# A helical minibinder against arsenate reductase

The starting design is an 83-residue minibinder that lays its second and third helices against a helix of arsenate reductase from Bacteroidota. All structures and binding effects described here are computed, not measured.

Target sequence: MEHKKKIEMELKFIYNSNQLKEREALAYIKSLDKHVINELDVHKMNITESQLADLARKLDVEVAGLLDEEKEYYQDNLKGKDLSENDILGIIASHPEVLKTPIVSSHESATFVGSSYDFNNIDLEFSSNKGELSNPDEKDN

Starting design: SDFEELLNMPGLSPEEYIAKGREIIRELLPIRAAIEESLDAIEASGKASPEQLEMIARIKRELFELKEFLIALQEKVEALKAQ

Modelled complex:
Amino acid sequence: MEHKKKIEMELKFIYNSNQLKEREALAYIKSLDKHVINELDVHKMNITESQLADLARKLDVEVAGLLDEEKEYYQDNLKGKDLSENDILGIIASHPEVLKTPIVSSHESATFVGSSYDFNNIDLEFSSNKGELSNPDEKDN
Amino acid sequence: SDFEELLNMPGLSPEEYIAKGREIIRELLPIRAAIEESLDAIEASGKASPEQLEMIARIKRELFELKEFLIALQEKVEALKAQ
């Protein structure tokens, strides 16, 4: 049994509410009742280029690593193109559905959410300030 | 649906509803996901008969309804917490 410390963090859950699997993931992380979960729903809210750049830094990925290559917009408009970082940030800000989601973020670090059952390990990943899930193999649904 | 009636869980105080709702979500979401993954693997194998594929489709419909129920349950839990 993991000894649950009483350290309550504020975590940002960045997701697309248009995707049922991501709403399921939100329900699960909230059911754990471990941390304060602040929702950022990219379907309903604008996310800025500066927020996206900061997110890439926290995820420890190139800006291109923010792109969900399985999305229709990516396949139709971005695949095979040589895009600059500034181009990619502008594209995601204009078409947030192409952002790879969900993402869990703290003040200093972030990780992609790969599957529902991996949520039990989130505290361990954030304690190390570097998640093993920084580039999770997420199935497209 | 049957799940909509389960959201009312009669006889529970708001605090009991919140605790029970979280427990249900924590226990059932991983199980639902594991079953769905197993069914996806069977479909991907190419070895399922037409009868087996029909049964998988029926089970997946039930899993989808369970998913919607668990999401709605969490939303009700959050609404009760805000009161």

On binder helix 2, I25 and R26 meet target S31, while L29 and P30 lie against target Y28. Binder R22 and R32 form salt bridges with target D33 and E24, respectively. On helix 3, F64, K67 and I71 gather around target L20, and Q74 and E78 reach target K30.

## The target's D33 loop and the adjoining helix

R22V replaces a binder arginine that touches target S31 and pairs with target D33. For R22V, predicted binding to the target is steady. Valine keeps the S31 contact, and binder K81 picks up a salt bridge to D33, perhaps offsetting the one lost. The starting design is retained.

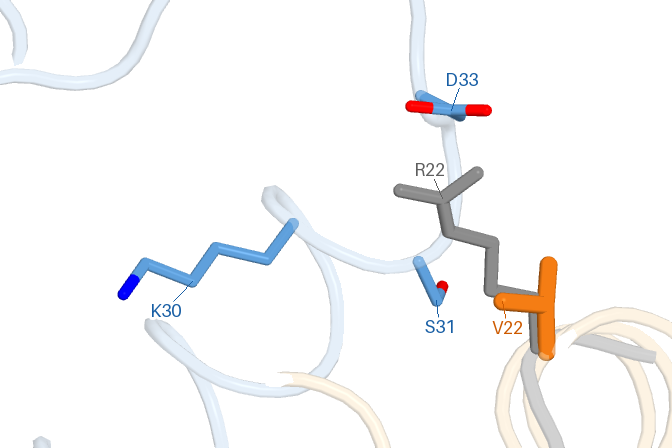
R22V beside target K30, S31 and D33, with the old side chain gray, the new one orange and target residues blue. Dashes in these pictures mark polar contacts in a single prediction; the text counts only contacts that most of the models share.

L70W enlarges a helix 3 leucine that only grazes target A27. The variant shows a predicted loss of affinity. Its placement is uncertain, so contacts cannot explain the loss, though tryptophan may be too bulky here.

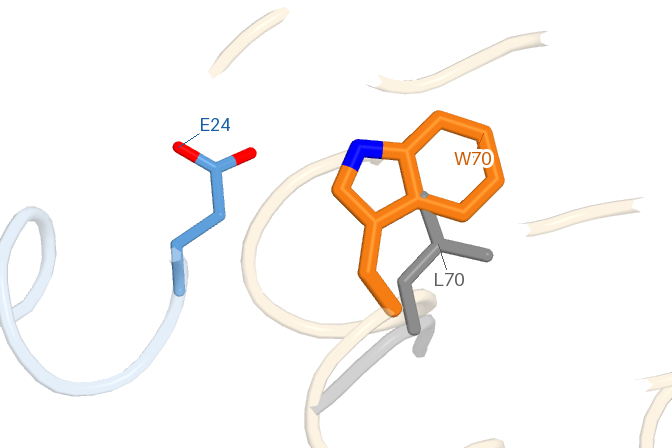
L70W with target E24.

R22K exchanges the arginine beside target S31 and D33 for another cation. Predicted binding by this variant surpasses that of the best design so far, and K22 is carried forward. Lysine keeps the D33 salt bridge while leaving S31. Its shorter side chain may reach the carboxylate more comfortably, but the contacts offer no clear explanation.

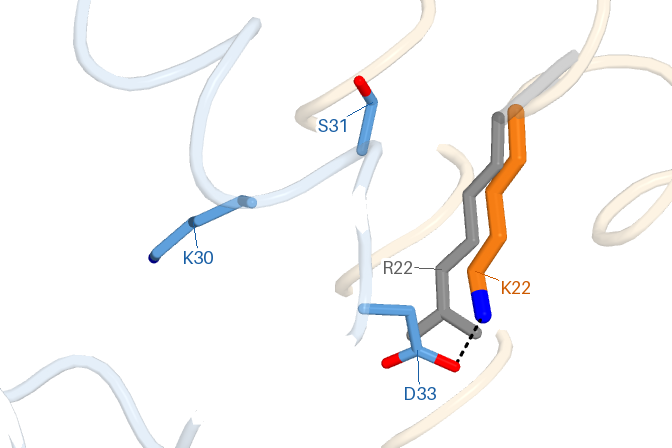
R22K with target K30, S31 and D33.

## Helix 3 against target L20, R23 and E24

I71Q puts an amide in place of the binder isoleucine resting on target L20, R23 and E24. Binding-wise, the variant is predicted to be severely impaired, and it finds no reliable pose. Isoleucine probably suits the nonpolar surface formed by the leucine and the carbon stems of the charged residues.

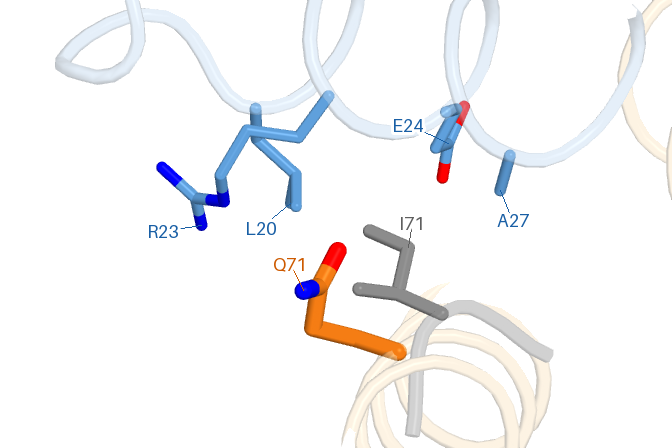
I71Q with target L20, R23, E24 and A27.

E75Q neutralizes a helix 3 glutamate that pairs with target R23. Per the model, binding moves downward from the best design so far. Glutamine makes no lasting target contact despite its similar size, suggesting that the charge is what matters.

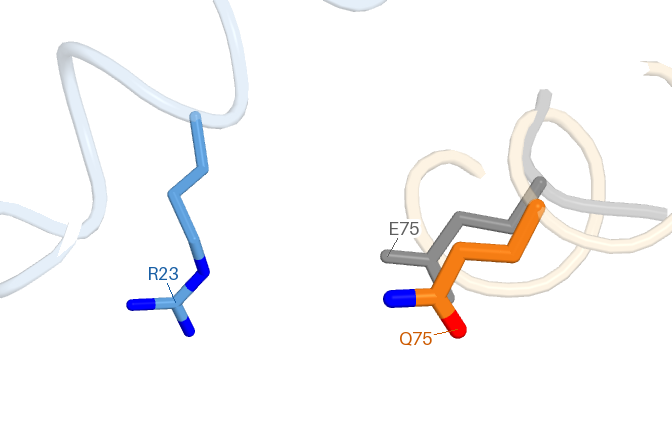
E75Q with target R23.

I71Y brings an aromatic ring to the binder position facing target L20, R23 and E24. For I71Y, predicted binding is much lower. No dependable arrangement emerges, possibly because the site cannot accommodate a long, rigid side chain.

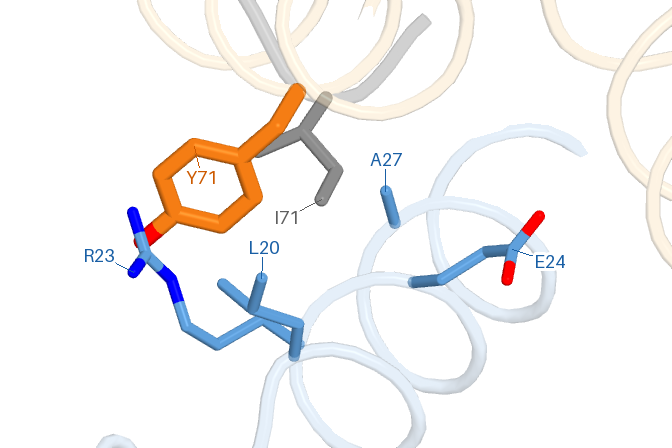
I71Y with target L20, R23, E24 and A27.

## Around target Y28, K30 and D33

P30N replaces the helix 2 proline that lies against target Y28. The variant shows a large predicted loss of affinity, and its binding mode is unresolved. Proline rings often stack well on aromatic faces, an interaction that polar asparagine would reproduce poorly.

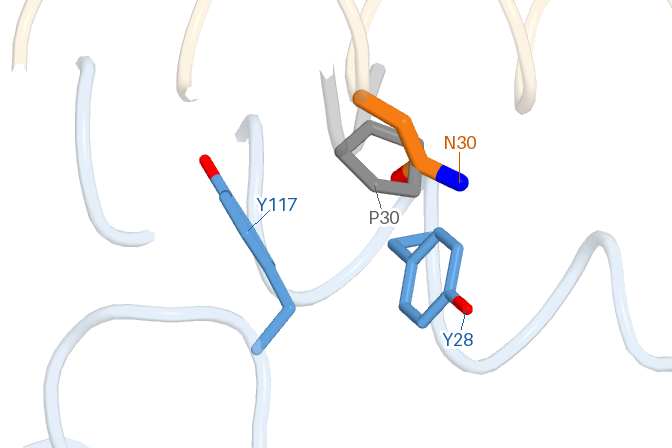
P30N laid onto the earlier design's pose, with target Y28 and Y117.

L29W enlarges the neighboring binder leucine, which touches target E24 and Y28. Predicted binding by this variant falls far behind that of the best design so far. It cannot be placed with confidence; an indole this close to the target helix may hold the partners apart.

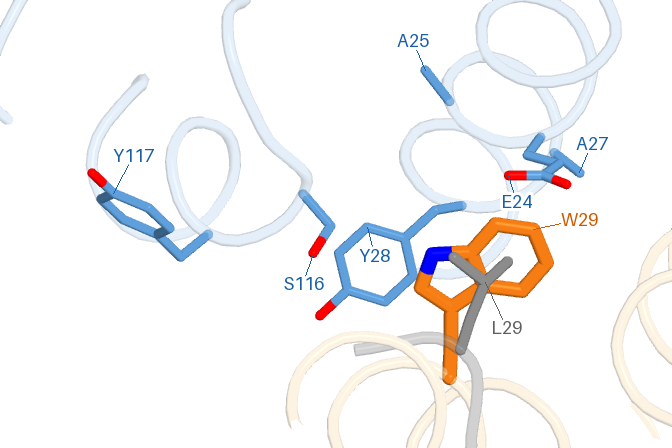
L29W with target E24, A27, Y28 and Y117.

E78Y substitutes tyrosine for the helix 3 glutamate lying against target K30. In binding terms, the variant is predicted to be heavily impaired. There is no trustworthy pose to inspect, but lost charge complementarity with the lysine and added bulk are both plausible causes.

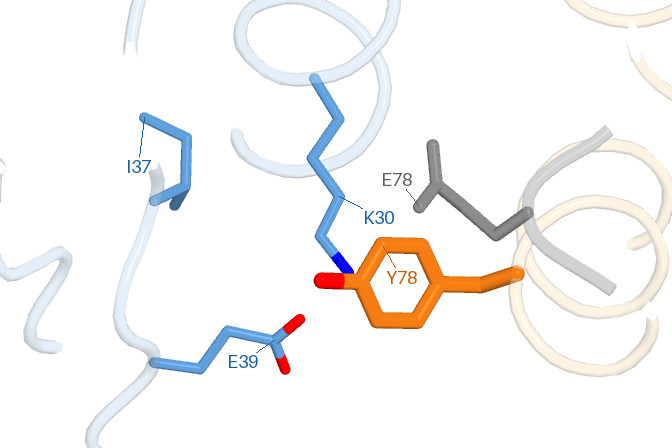
E78Y with target K30, I37 and E39.

K81E reverses the charge of a lysine near the end of helix 3 that now pairs with target D33. Modelled binding moves downward relative to the best design so far. The salt bridge disappears and binder E78 comes close to target E39, so lost attraction and like-charge repulsion may both contribute.

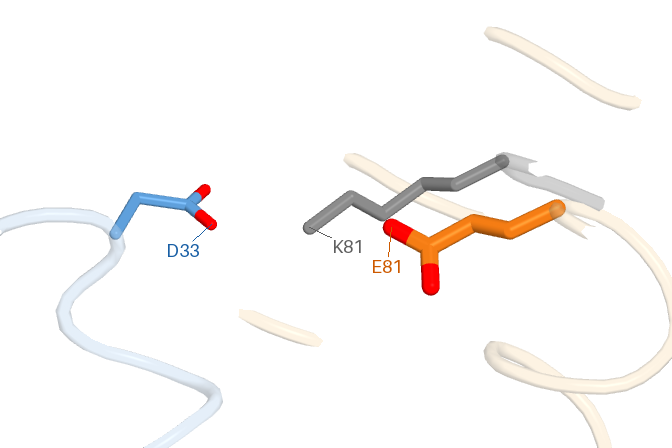
K81E with target D33.

P30Y offers target Y28 an aromatic partner in place of the binder proline. For P30Y, computed binding is much lower, with no well-defined complex. Taken with the asparagine result, this suggests that proline's compact shape, or its effect on the helix backbone, is hard to replace.

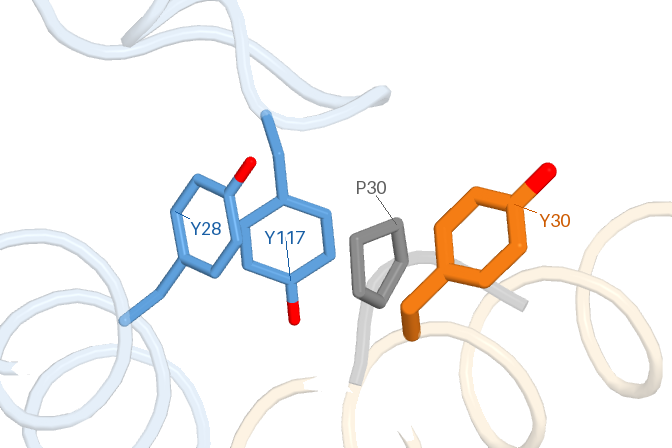
P30Y laid onto the earlier design's pose, with target Y28 and Y117.

## The surface around target A27 and S31

Q74H changes the helix 3 glutamine that touches target A27 and K30. The variant shows a predicted gain in affinity, and H74 is carried forward with K22. Histidine keeps the same partners, while binder I25 and L29 now reach target A27 and binder K22 reaches target S31. Binder E36 also no longer sits near the like-charged target E24. The flat ring may let both helices seat more closely.

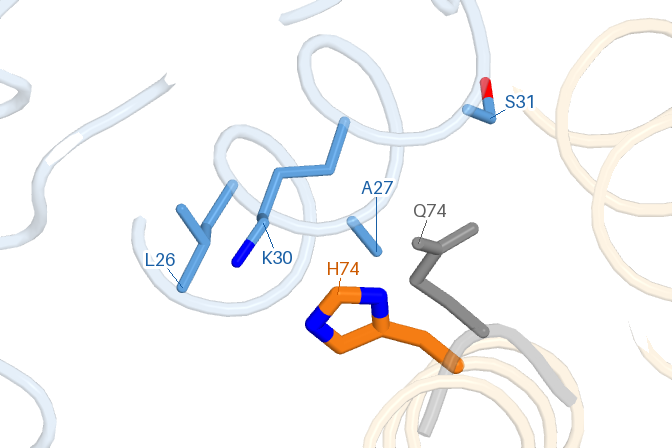
Q74H with target L26, A27, K30 and S31.

I25A trims the helix 2 isoleucine covering target A27 and S31. Predicted binding by this variant trails that of the best design so far by a wide margin. Alanine merely brushes target Y28 and S31. Where the target's side chains are small, the binder apparently has to supply the volume.

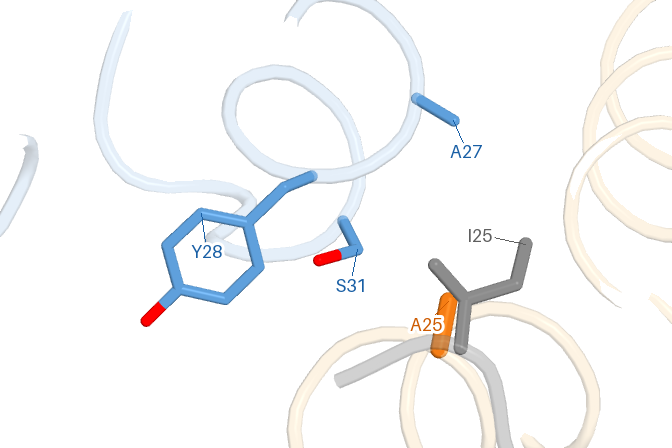
I25A with target A27, Y28 and S31.

R26Y replaces a helix 2 arginine that touches target L32 and hydrogen-bonds to the backbone of target S31. Binding-wise, the variant is predicted to be impaired. Tyrosine lies against target Y28 and L32, but that packing seems not to repay the loss of the hydrogen bond.

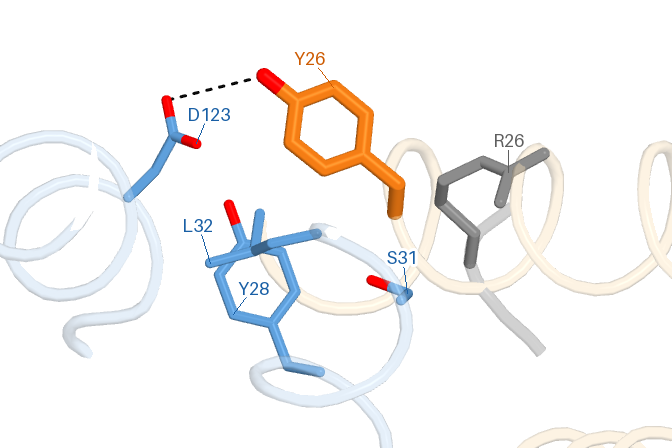
R26Y with target Y28, S31 and L32.

## Target E24, Y117 and the flanking contacts

L29V shortens the binder leucine now touching target E24, A27 and Y28. Per the model, binding moves sharply upward, and V29 joins the best design so far. Valine keeps target E24 and Y28, gives up A27 and gains Y117, while binder R32 now packs against its salt-bridge partner, target E24. A smaller side chain probably lets helix 2 settle closer, consistent with the predicted penalty for tryptophan here.

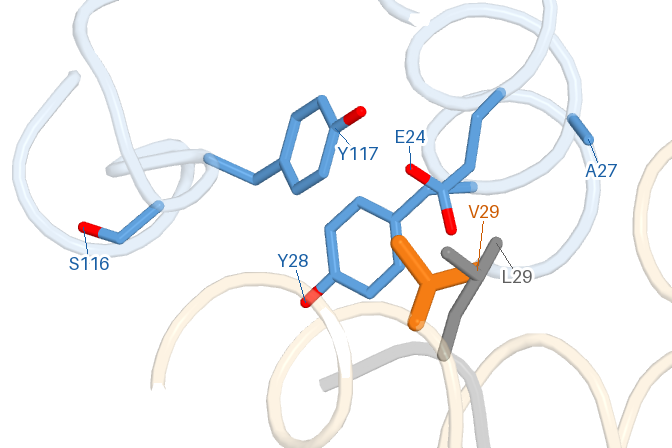
L29V with target E24, A27, Y28 and Y117.

I71V removes one carbon from the binder side chain on target L20, R23 and E24. For I71V, expected binding is steady, and I71 stays. Valine reaches the same residues. Set beside glutamine and tyrosine, it suggests that the site favors a compact, branched hydrocarbon.

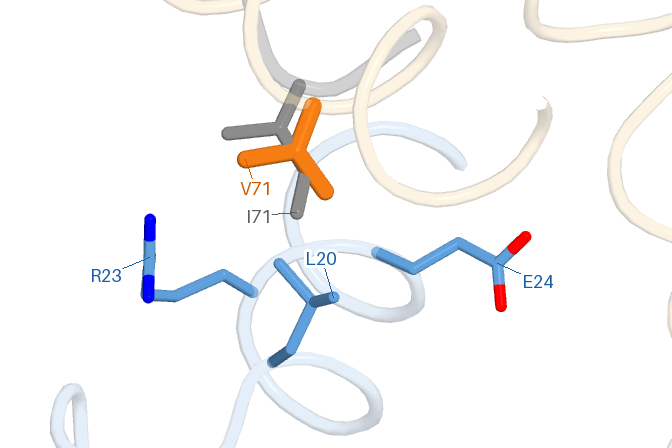
I71V with target L20, R23 and E24.

A33K lengthens a helix 2 alanine that rests on target Y117. The variant's predicted affinity is on a par with the best design so far, and A33 is retained. Lysine keeps that contact and adds a hydrogen bond to the backbone of target S115, a benefit perhaps cancelled by the cost of ordering a flexible side chain.

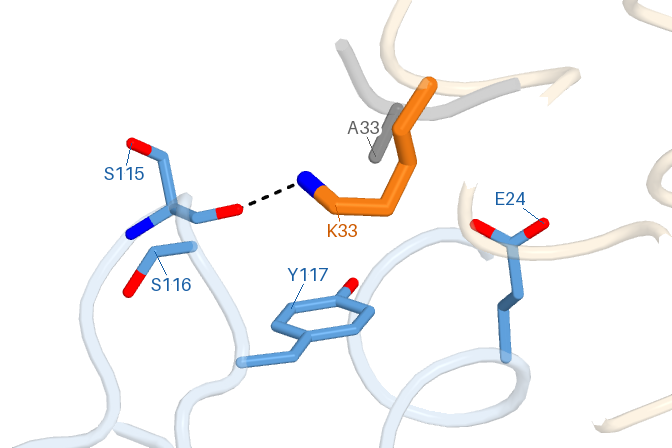
A33K with target S115, S116 and Y117.

K67S shortens the helix 3 lysine lying across target L20 and E24. Predicted binding by this variant resembles that of the best design so far, which keeps K67. Serine still touches L20 and hydrogen-bonds to E24. Binder E36 gains a salt bridge to target K21 as binder E75 loses its bridge to target R23, and these changes may balance.

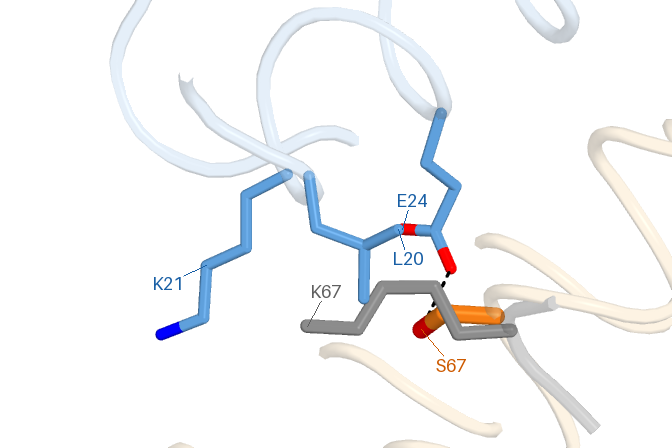
K67S with target L20, K21 and E24.

R26Q removes the charge from the binder position that contacts target S31 and L32 and hydrogen-bonds to the S31 backbone. In predicted binding the variant is essentially unchanged, and R26 remains. Glutamine preserves these interactions, so the contrast with tyrosine suggests that the hydrogen bond matters more than the charge.

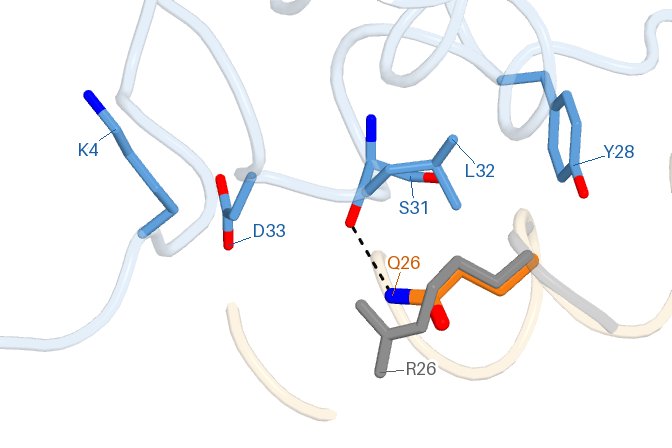
R26Q with target Y28, S31, L32 and D33.

## The whole interface

The best design overall carries R22K, L29V and Q74H. It is predicted to bind far better than the starting design, and its interface is modelled with confidence.

Final design: SDFEELLNMPGLSPEEYIAKGKEIIRELVPIRAAIEESLDAIEASGKASPEQLEMIARIKRELFELKEFLIALHEKVEALKAQ

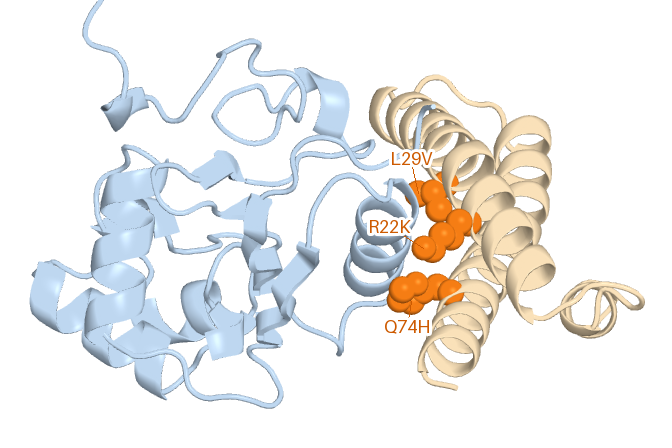
The final complex, with the target pale blue, the binder pale orange and the side chains changed by R22K, L29V and Q74H as orange spheres.

The predictions favor a binder that meets this target's helix with compact, nonpolar side chains. Binder I25 covers target A27 and S31, V29 fits among target E24, Y28 and Y117, and P30 lies against target Y28. Isoleucine or valine at binder position 71 covers target L20, R23 and E24, while histidine is preferred to glutamine at position 74, beside target A27 and K30.

Around this core, the predictions favor complementary polar groups: lysines at binder positions 22 and 81 near target D33, glutamates at 75 and 78 facing target R23 and K30, and arginine or glutamine at 26 to hydrogen-bond with the target backbone. Binder positions 33 and 67 tolerate the substitutions tried, although their new hydrogen bonds bring no predicted gain.

The changes to avoid, on this computed evidence, are large aromatic residues at binder positions 26, 29, 30, 70, 71 and 78, polar amides at 30 and 71, truncation at 25, and removal or reversal of the charges that pair with the target at 75 and 81.